# Editing a nanobody against a DUF6455 protein

The target was a DUF6455 domain-containing protein from Rhodobacterales.

Target sequence: MFGFKKMDEHADLVGRMADALGVDLIEEMQAGRLAPQELRATVVRCVGCGGAEDCAHFLSAHPDGADHTPAYCRNKDLLETLRGA

Starting nanobody, numbered sequentially along the chain: QVQLQESGGGLVQAGGSLRLSCAASGSIDGIFISGWYRQAPGKEREFVAGITLSGSTDYADSVKGRFTISRDNAKNTVYLQMNSLKPEDTAVYYCAVGFFLNLREMRRSGGKPAYWGQGTQVTVSS

Computed backbone of the complex, before any changes:
């Protein structure tokens, strides 16, 4: 069960993880490689992850970016696919 | 498709107030951030205010303390209360919704949200 505050928190984490991988989610949507429904699903998957604190620590430890999400990231396949596209 | 309907613009004396409204309809999945931009003649469109689903807000420095953004999630409507208006607030105000995941991205993106309204004119006379 997801409230608006939790959705906002995890939307921020998704955006920060994408930035760390060098993935511009807005550009991916404008190019048609990411549908709006997929973006919502990405945030929902992150809400369900339960690893928000570990994710925040990972992001703090990689200020210059990263090649991969942490192994536990439920959006790993999507984000790394967009990065390689 | 997302349709945005702005209302509430007009002519007002300096020091006065206006309230802008923006109703969103259509395929609103994936919209996390809504907000307002404005464009004065001969200037680039600039960020005014943004709001998240939970009600967290951000404002351009030039309007902070005078403008208040709010939303009604049941009506998919965003409001901009503009108080203590100044002639330099004169501009076309655009409602915008975007696939920005946070307010920092909306502010940084230079006004590249996914959908814009048609704009409503606000004119503040001295």
């Amino acid at each position: 069960m997801f409230g608006f505050k939790k959705m906002d928190e995890h939307a921020d984490l998704v955006g920060r993880m994408a930035d760390a991988l060098g993935v511009d989610l807005i550009e991916e949507m404008q190019a048609g490689r990411l549908a709006p429904q997929e973006l919502r699903a990405t945030v929902v998957r992150c809400v369900g992850c339960g690893g928000a604190e570990d994710c925040a620590h990972f992001l703090s430890a990689h200020p210059d970016g990263a090649d991969h999400t942490p192994a536990y990231c439920r959006n790993k396949d999507l984000l790394e696919t967009l990065r390689g596209a | 498709q997302v349709q945005l309907q702005e209302s509430g613009g007009g002519l007002v004396q300096a020091g006065g107030s206006l309230r802008l409204s923006c109703a969103a309809s259509g395929s609103i999945d994936g919209i996390f951030i809504s907000g307002w931009y404005r464009q004065a003649p001969g200037k680039e469109r600039e960020f005014v205010a943004g709001i998240t689903l939970s009600g967290s807000t951000d404002y351009a420095d030039s309007v902070k303390g005078r403008f208040t953004i709010s939303r009604d999630n049941a009506k998919n409507t965003v409001y901009l209360q503009m108080n203590s208006l100044k002639p330099e607030d004169t501009a076309v105000y655009y409602c915008a919704v975007g696939f920005f995941l946070n307010l920092r991205e909306m502010r940084r993106s230079g006004g590249k949200p996914a959908y814009w309204g048609q704009g409503t004119q606000v004119t503040v006379s001295s």

All structures and effects on binding were computational predictions, and none was measured.

## Candidate 1: p.Phe99Met

The edit p.Phe99Met replaced an aromatic ring in the binder's CDR3 loop with a flexible chain. Phe99 had no assignable contacts, because the starting design could not be placed reliably on the target.

In the prediction, the edit appeared to have little effect on binding. Met99 lay against target Met29, Pro36 and Leu39, but this hydrophobic match brought no evident gain. The starting sequence remained the working design.

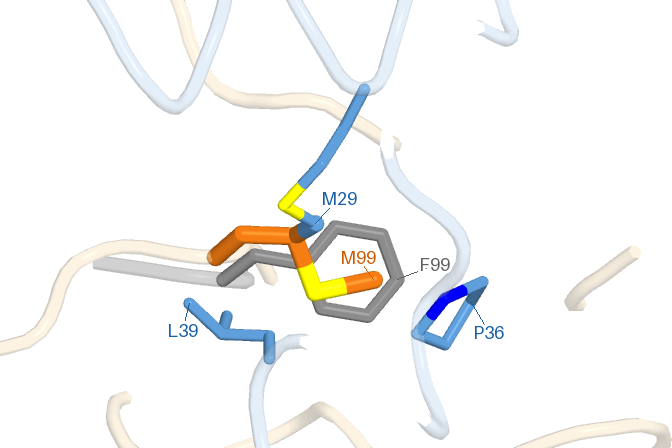
The edit p.Phe99Met, with the old side chain gray, the new one orange, and target Met29, Pro36 and Leu39 blue. Only one of the repeated predictions is pictured each time, with dashes for its possible hydrogen bonds; some don't hold up in repeat predictions, and the text doesn't count them.

## Candidate 2: p.Ser54Ala and p.Phe99Tyr

Here p.Ser54Ala removed a hydroxyl from CDR2, while p.Phe99Tyr added one to CDR3. Neither old residue had reliable contacts.

The resulting complex was predicted to be tighter, and both edits entered the working design. Ala54 nestled against target Phe4, Lys5 and Asp8, with a backbone hydrogen bond to Asp8. Tyr99 covered target Met29, Pro36 and Leu39. Anchoring separate patches may have settled the binder's orientation, although this comparison could not divide the credit.

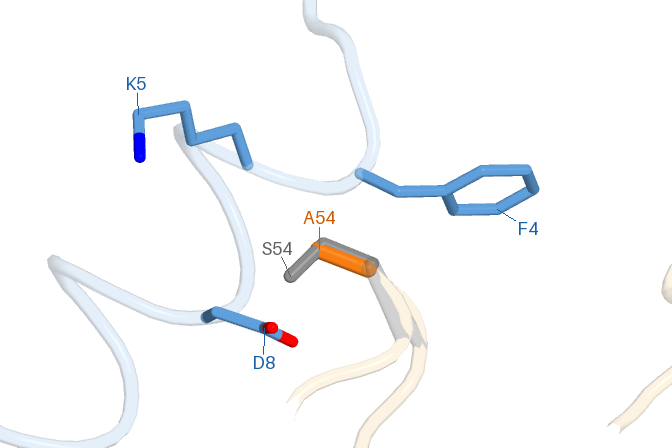
The edit p.Ser54Ala beside target Phe4, Lys5 and Asp8.

## Candidate 3: p.Leu53Tyr and p.Asn102Lys

In CDR2, p.Leu53Tyr enlarged a residue that touched target Phe4 and made a backbone hydrogen bond to target Asp8. In CDR3, p.Asn102Lys replaced a hydrogen-bonding partner of target Asp12.

With these edits, the modelled binder held the target far less firmly and had no dependable position. Lysine near aspartate looks attractive, but its longer chain may not reproduce asparagine's geometry. The bulkier tyrosine could equally have been responsible.

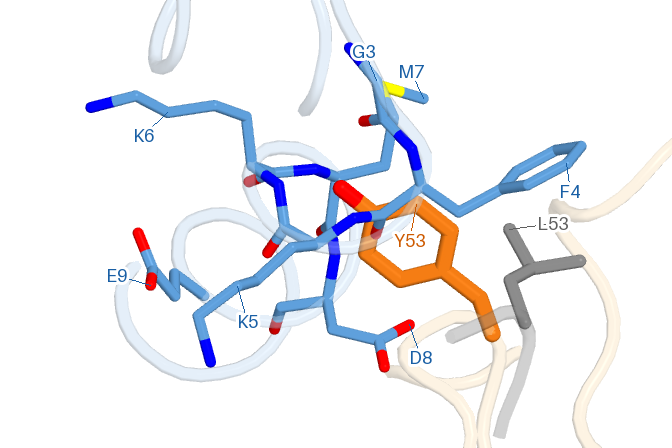
The edit p.Leu53Tyr, overlaid on the earlier design's pose, near target Phe4, Met7 and Asp8.

## Candidate 4: p.Leu53Arg

The edit p.Leu53Arg put a positive charge in place of the same leucine, beside target Phe4 and Asp8.

Our model estimated that it diminished binding. Arg53 still met target Phe4, but the backbone bond to Asp8 disappeared, and binder Phe32 lost target Met7. Arginine may have shifted the loop, and it formed no compensating salt bridge.

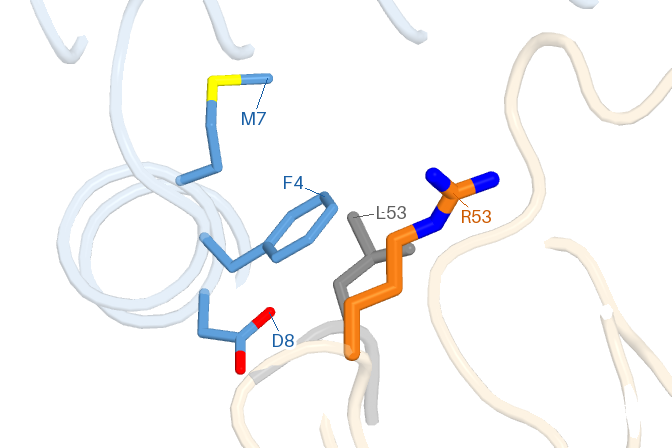
The edit p.Leu53Arg with target Phe4, Met7 and Asp8.

## Candidate 5: p.Gly30Asn and p.Glu105Gln

In CDR1, p.Gly30Asn added a side chain where glycine only grazed target Pro36, Leu39 and Arg40. In CDR3, p.Glu105Gln neutralized a negative charge near target Asp19.

The pair appeared to improve predicted binding and was carried forward. Asn30 contacted target Gln37 and Leu39 and hydrogen-bonded to the backbone of Arg40, while Gln105 brushed target Gly15 and Asp19. Binder Phe32 gained target Arg40, although binder Asp29 lost Gln37. The new bond, relief of charge repulsion, or both could explain the gain.

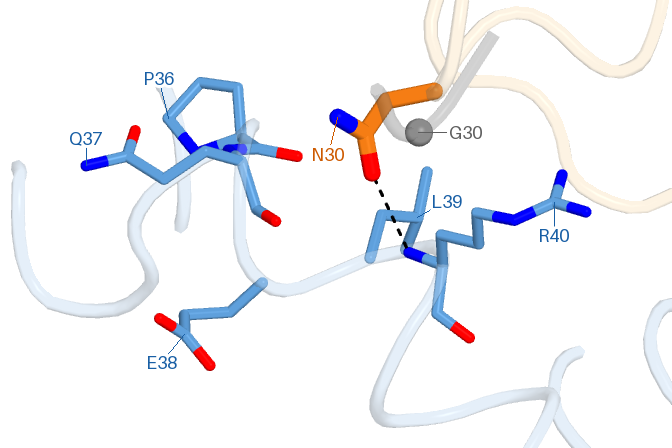
The edit p.Gly30Asn alongside target Pro36 through Arg40.

## Candidate 6: p.Asn30Phe and p.Leu101Phe

The edit p.Asn30Phe replaced the asparagine bonded to target Arg40. Its companion, p.Leu101Phe, enlarged a CDR3 residue seated among target Ala11, Val14, Gly15 and Leu39.

This complex was predicted to be looser than the working design's. Phe101 additionally reached target Leu25, Ile26 and Val43, but Phe30 touched only target Pro36 and lacked the hydrogen bond. Binder Phe32 lost target Met7, Leu39 and Arg40. Disruption of CDR1 may have outweighed the extra hydrophobic contact.

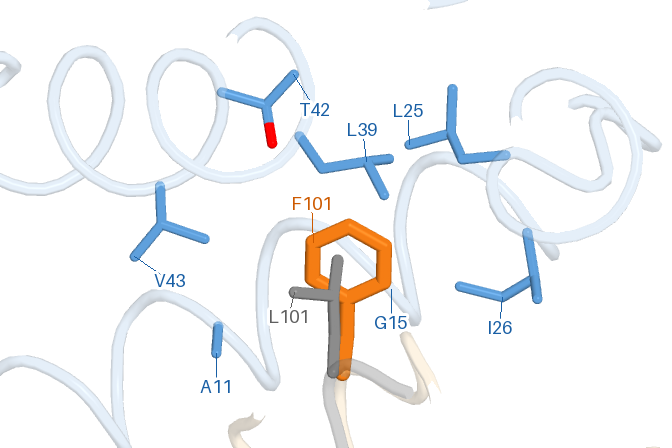
The edit p.Leu101Phe among target Ala11, Gly15, Leu25, Ile26, Leu39 and Val43.

## Candidate 7: p.Ser56Ile

The edit p.Ser56Ile replaced a CDR2 serine that had no persistent target contact.

With it, the binder was predicted to hold the target about as firmly, and the edit was not kept. Ile56 merely skimmed target Asp8, whose charged side chain probably offered little to a hydrophobic group.

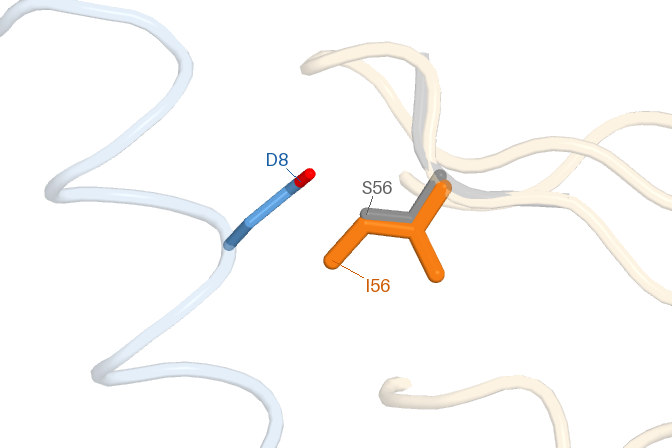
The edit p.Ser56Ile near target Asp8.

## Candidate 8: p.Gln105Phe

The edit p.Gln105Phe put an aromatic ring where CDR3 glutamine lightly touched target Gly15 and Asp19.

Our model estimated that it greatly diminished binding, and the binder could no longer be placed with confidence. This partly polar spot may not accommodate a rigid, nonpolar ring. Light contact did not mean the position was free to change.

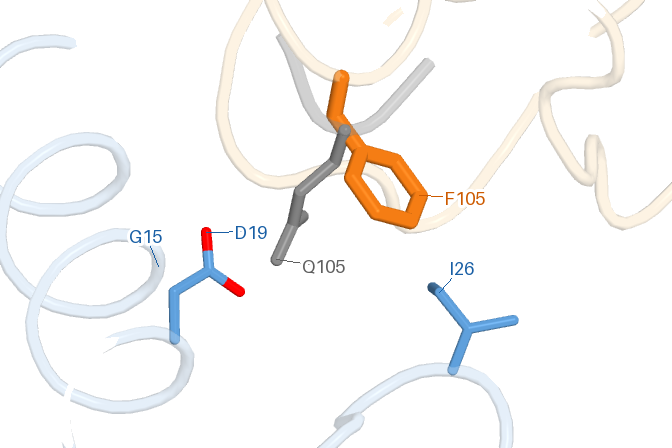
The edit p.Gln105Phe with target Gly15, Asp19 and Ile26.

## Candidate 9: p.Tyr99Ser

The edit p.Tyr99Ser kept a hydroxyl but removed the ring that covered target Met29, Pro36 and Leu39.

It appeared to impair predicted binding severely. Ser99 retained only Met29, and binder Asn30 exchanged target Gln37, Leu39 and the Arg40 bond for contact with Pro36. The ring probably both covered the hydrophobic patch and helped position CDR1.

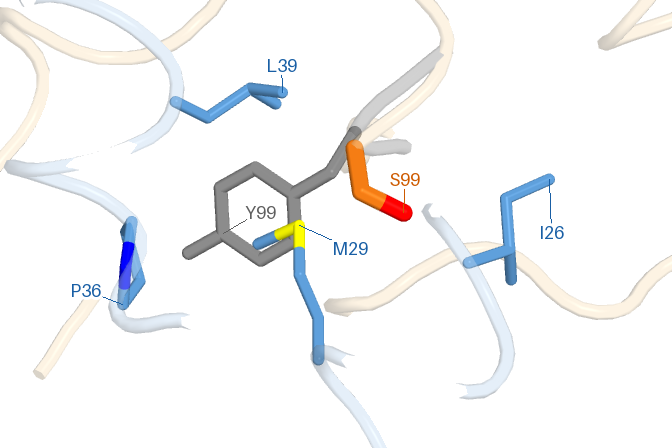
The edit p.Tyr99Ser facing target Ile26, Met29, Pro36 and Leu39.

## Candidate 10: p.Leu101Ile

The edit p.Leu101Ile moved the branch point of the side chain lying against target Ala11, Val14, Gly15 and Leu39.

The complex was predicted to be much looser, with no reliable arrangement of the partners. Because the two residues are isomers, shape was the likely cause: branching next to the backbone may fit poorly against this target helix or distort CDR3.

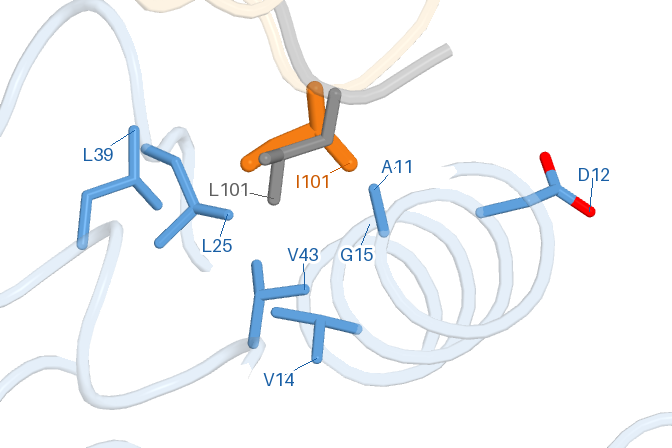
The edit p.Leu101Ile among target Ala11, Val14, Gly15 and Leu39.

## Candidate 11: p.Thr57Ala

The edit p.Thr57Ala trimmed a CDR2 residue that made no lasting contact with the target.

With it, the modelled binder held the target more firmly, and Ala57 joined the working design. Alanine made no lasting contact either, so the contacts did not explain the gain. An effect on loop conformation was possible.

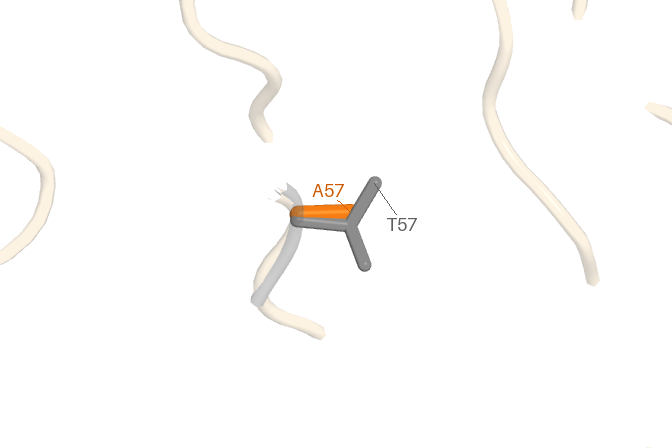
The edit p.Thr57Ala, with no target residue close enough to draw.

## Candidate 12: p.Thr52Glu and p.Gly111Leu

In CDR2, p.Thr52Glu replaced a threonine that touched and hydrogen-bonded to target Asp8. In CDR3, p.Gly111Leu replaced a glycine with no regular target partner.

Our model estimated that the pair diminished binding. Glu52 lost the hydrogen bond and brought its negative charge against Asp8, which now rested against binder Leu53 instead of Ala54. Leu111 reached target Ile26. Either repulsion or the loss of glycine's flexibility could have contributed.

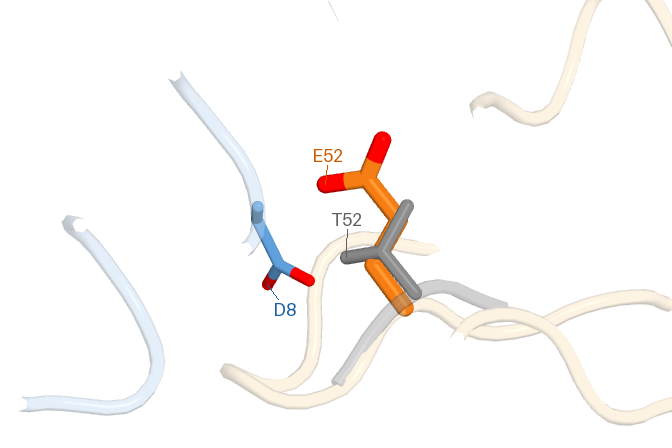
The edit p.Thr52Glu beside target Asp8.

## Candidate 13: p.Thr52Glu

This time p.Thr52Glu came alone, again replacing the threonine bonded to target Asp8.

It appeared to leave predicted binding about the same and was not kept. The contacts around Asp8 changed just as before, so the like charges were apparently tolerable on their own. That implicated Leu111, alone or together with Glu52, in the previous loss.

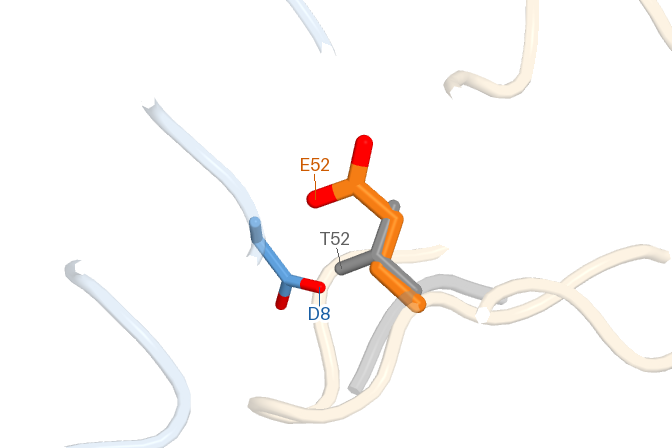
The lone edit p.Thr52Glu beside target Asp8.

## Candidate 14: p.Pro113Ala

The edit p.Pro113Ala replaced a proline late in CDR3 that had no consistent target contact.

The complex was predicted to be looser. Ala113 also stayed off the target, but binder Ala54 lost its close fit against target Asp8. Proline restricts the backbone, so it may have supported the interface indirectly.

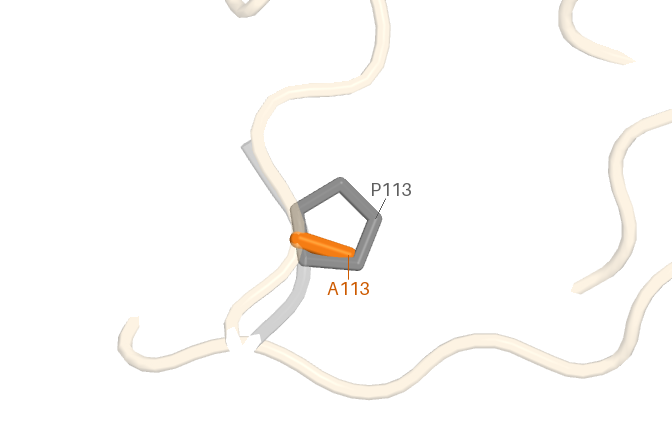
The edit p.Pro113Ala, with no target residue near enough to show.

## Candidate 15: p.Thr52Glu and p.Pro113Ala

This candidate combined p.Thr52Glu, at the hydrogen bond to target Asp8, with p.Pro113Ala, off the contact surface.

With both, the binder was predicted to hold the target far less firmly. The contact changes matched those of Glu52 alone and did not explain the size of the loss. Perhaps the charge was tolerable only while proline braced CDR3.

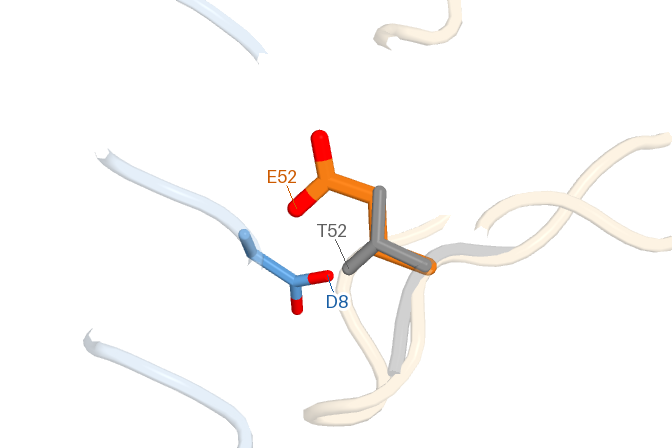
The edit p.Thr52Glu from this pair, with target Asp8.

## Candidate 16: p.Tyr99Phe

The edit p.Tyr99Phe restored the starting residue, removing only the hydroxyl from the ring against target Met29, Pro36 and Leu39.

Our model estimated that it diminished binding. Phe99 touched the same residues, so the contacts offered no explanation. The reversal did, however, isolate a predicted benefit of tyrosine's hydroxyl in this working design.

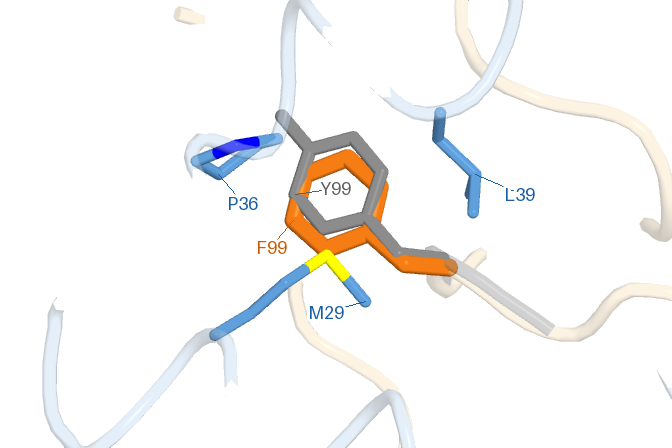
The edit p.Tyr99Phe facing target Met29, Pro36 and Leu39.

## Candidate 17: p.Phe32Leu and p.Gln105Asn

The edit p.Phe32Leu removed a CDR1 ring that spanned target Met7, Ala11, Leu39, Arg40 and Val43. Alongside it, p.Gln105Asn shortened a residue that grazed target Gly15.

Together they appeared to impair predicted binding greatly. Neither new residue maintained contact, and the hydrogen bonds from binder Asn30 to target Arg40 and binder Leu53 to target Asp8 vanished. Leucine may have been too small to bridge the helices, though its effect was not isolated.

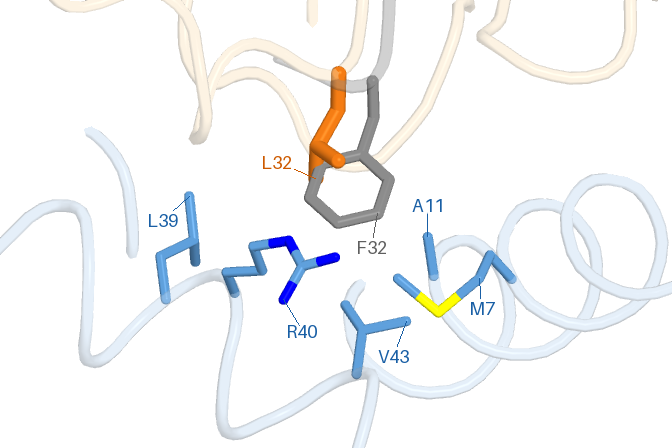
The edit p.Phe32Leu with target Met7, Ala11, Leu39, Arg40 and Val43.

## Candidate 18: p.Tyr99Ile and p.Leu101Met

The edit p.Tyr99Ile replaced the ring on target Met29, Pro36 and Leu39, while p.Leu101Met replaced the leucine on target Ala11, Val14, Gly15 and Leu39.

The complex was predicted to be much looser. Both positions kept their partners, and Met101 added target Val43. In CDR1, however, Asn30 lost target Gln37 and its Arg40 hydrogen bond, and Phe32 lost target Ala11. A new backbone bond between binder Asp29 and target Arg40 apparently did not compensate.

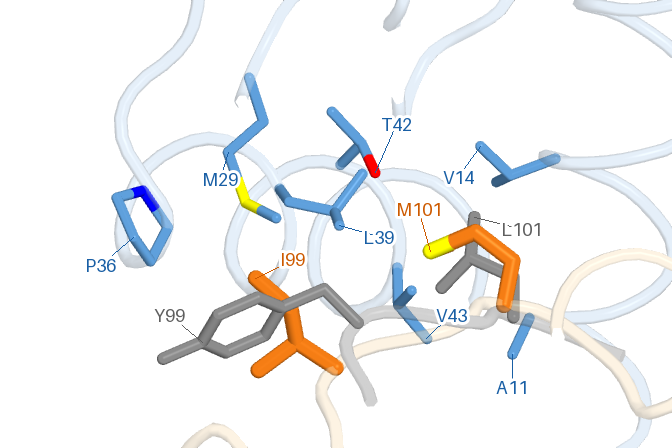
The edits p.Tyr99Ile and p.Leu101Met with target Ala11, Val14, Met29, Pro36, Leu39 and Val43.

## Candidate 19: p.Phe100Pro

The edit p.Phe100Pro replaced a CDR3 ring resting on target Ile26.

With it, the modelled binder held the target less firmly. Pro100 still touched Ile26, and binder Lys112 gained that contact and a salt bridge to target Glu27. Yet binder Asn30 lost target Gln37 and its Arg40 bond, and binder Ala54 fitted less closely against target Asp8. Proline may have reshaped CDR3 at the other loops' expense.

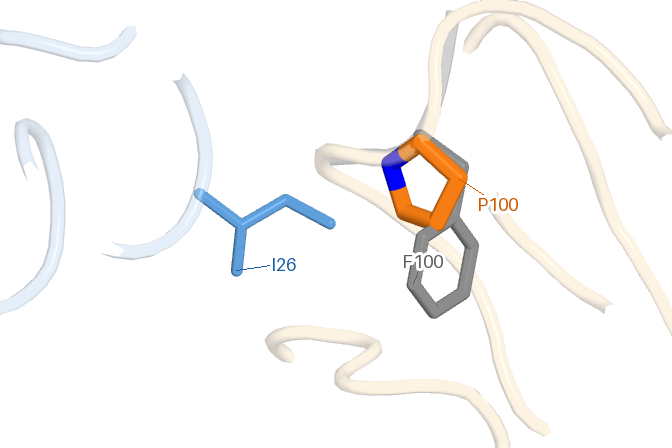
The edit p.Phe100Pro beside target Ile26.

## The resulting design

The best design was candidate 11, carrying p.Gly30Asn, p.Ser54Ala, p.Thr57Ala, p.Phe99Tyr and p.Glu105Gln. Its predicted binding was far better than the starting design's, although its modelled interface was only moderately certain.

Final sequence: QVQLQESGGGLVQAGGSLRLSCAASGSIDNIFISGWYRQAPGKEREFVAGITLAGSADYADSVKGRFTISRDNAKNTVYLQMNSLKPEDTAVYYCAVGYFLNLRQMRRSGGKPAYWGQGTQVTVSS

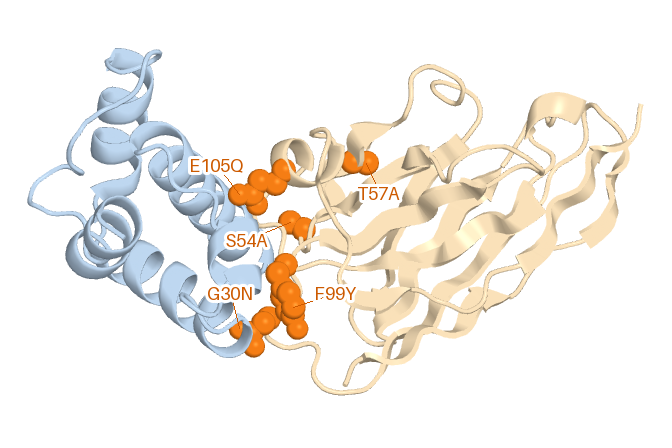
The whole final complex, with the target pale blue, the binder pale orange and the changed side chains as orange spheres.

## What this target wants from a binder

The predictions favored a closely fitted hydrophobic center on the target's helices. Binder Phe32, Tyr99 and Leu101 converged on target Leu39, while binder Phe100 covered target Ile26. The preferred shapes were aromatic at 32 and 100, tyrosine at 99 and leucine at 101.

Around that center, the favored design paired binder Asn30 with the backbone of target Arg40, binder Asn102 with target Asp12, and binder Arg108 with target Asp19. Binder Thr52, Leu53 and a small Ala54 gathered around target Phe4 and Asp8. Neutral, polar Gln105 suited the edge, and Ala57 and Pro113 were preferred despite lacking steady contacts.

The predictions disfavored shrinking binder position 99, moving the branch at 101, and placing arginine at 53, proline at 100 or phenylalanine at 105. They also disfavored designs that gained contacts while unseating binder Asn30 or Phe32.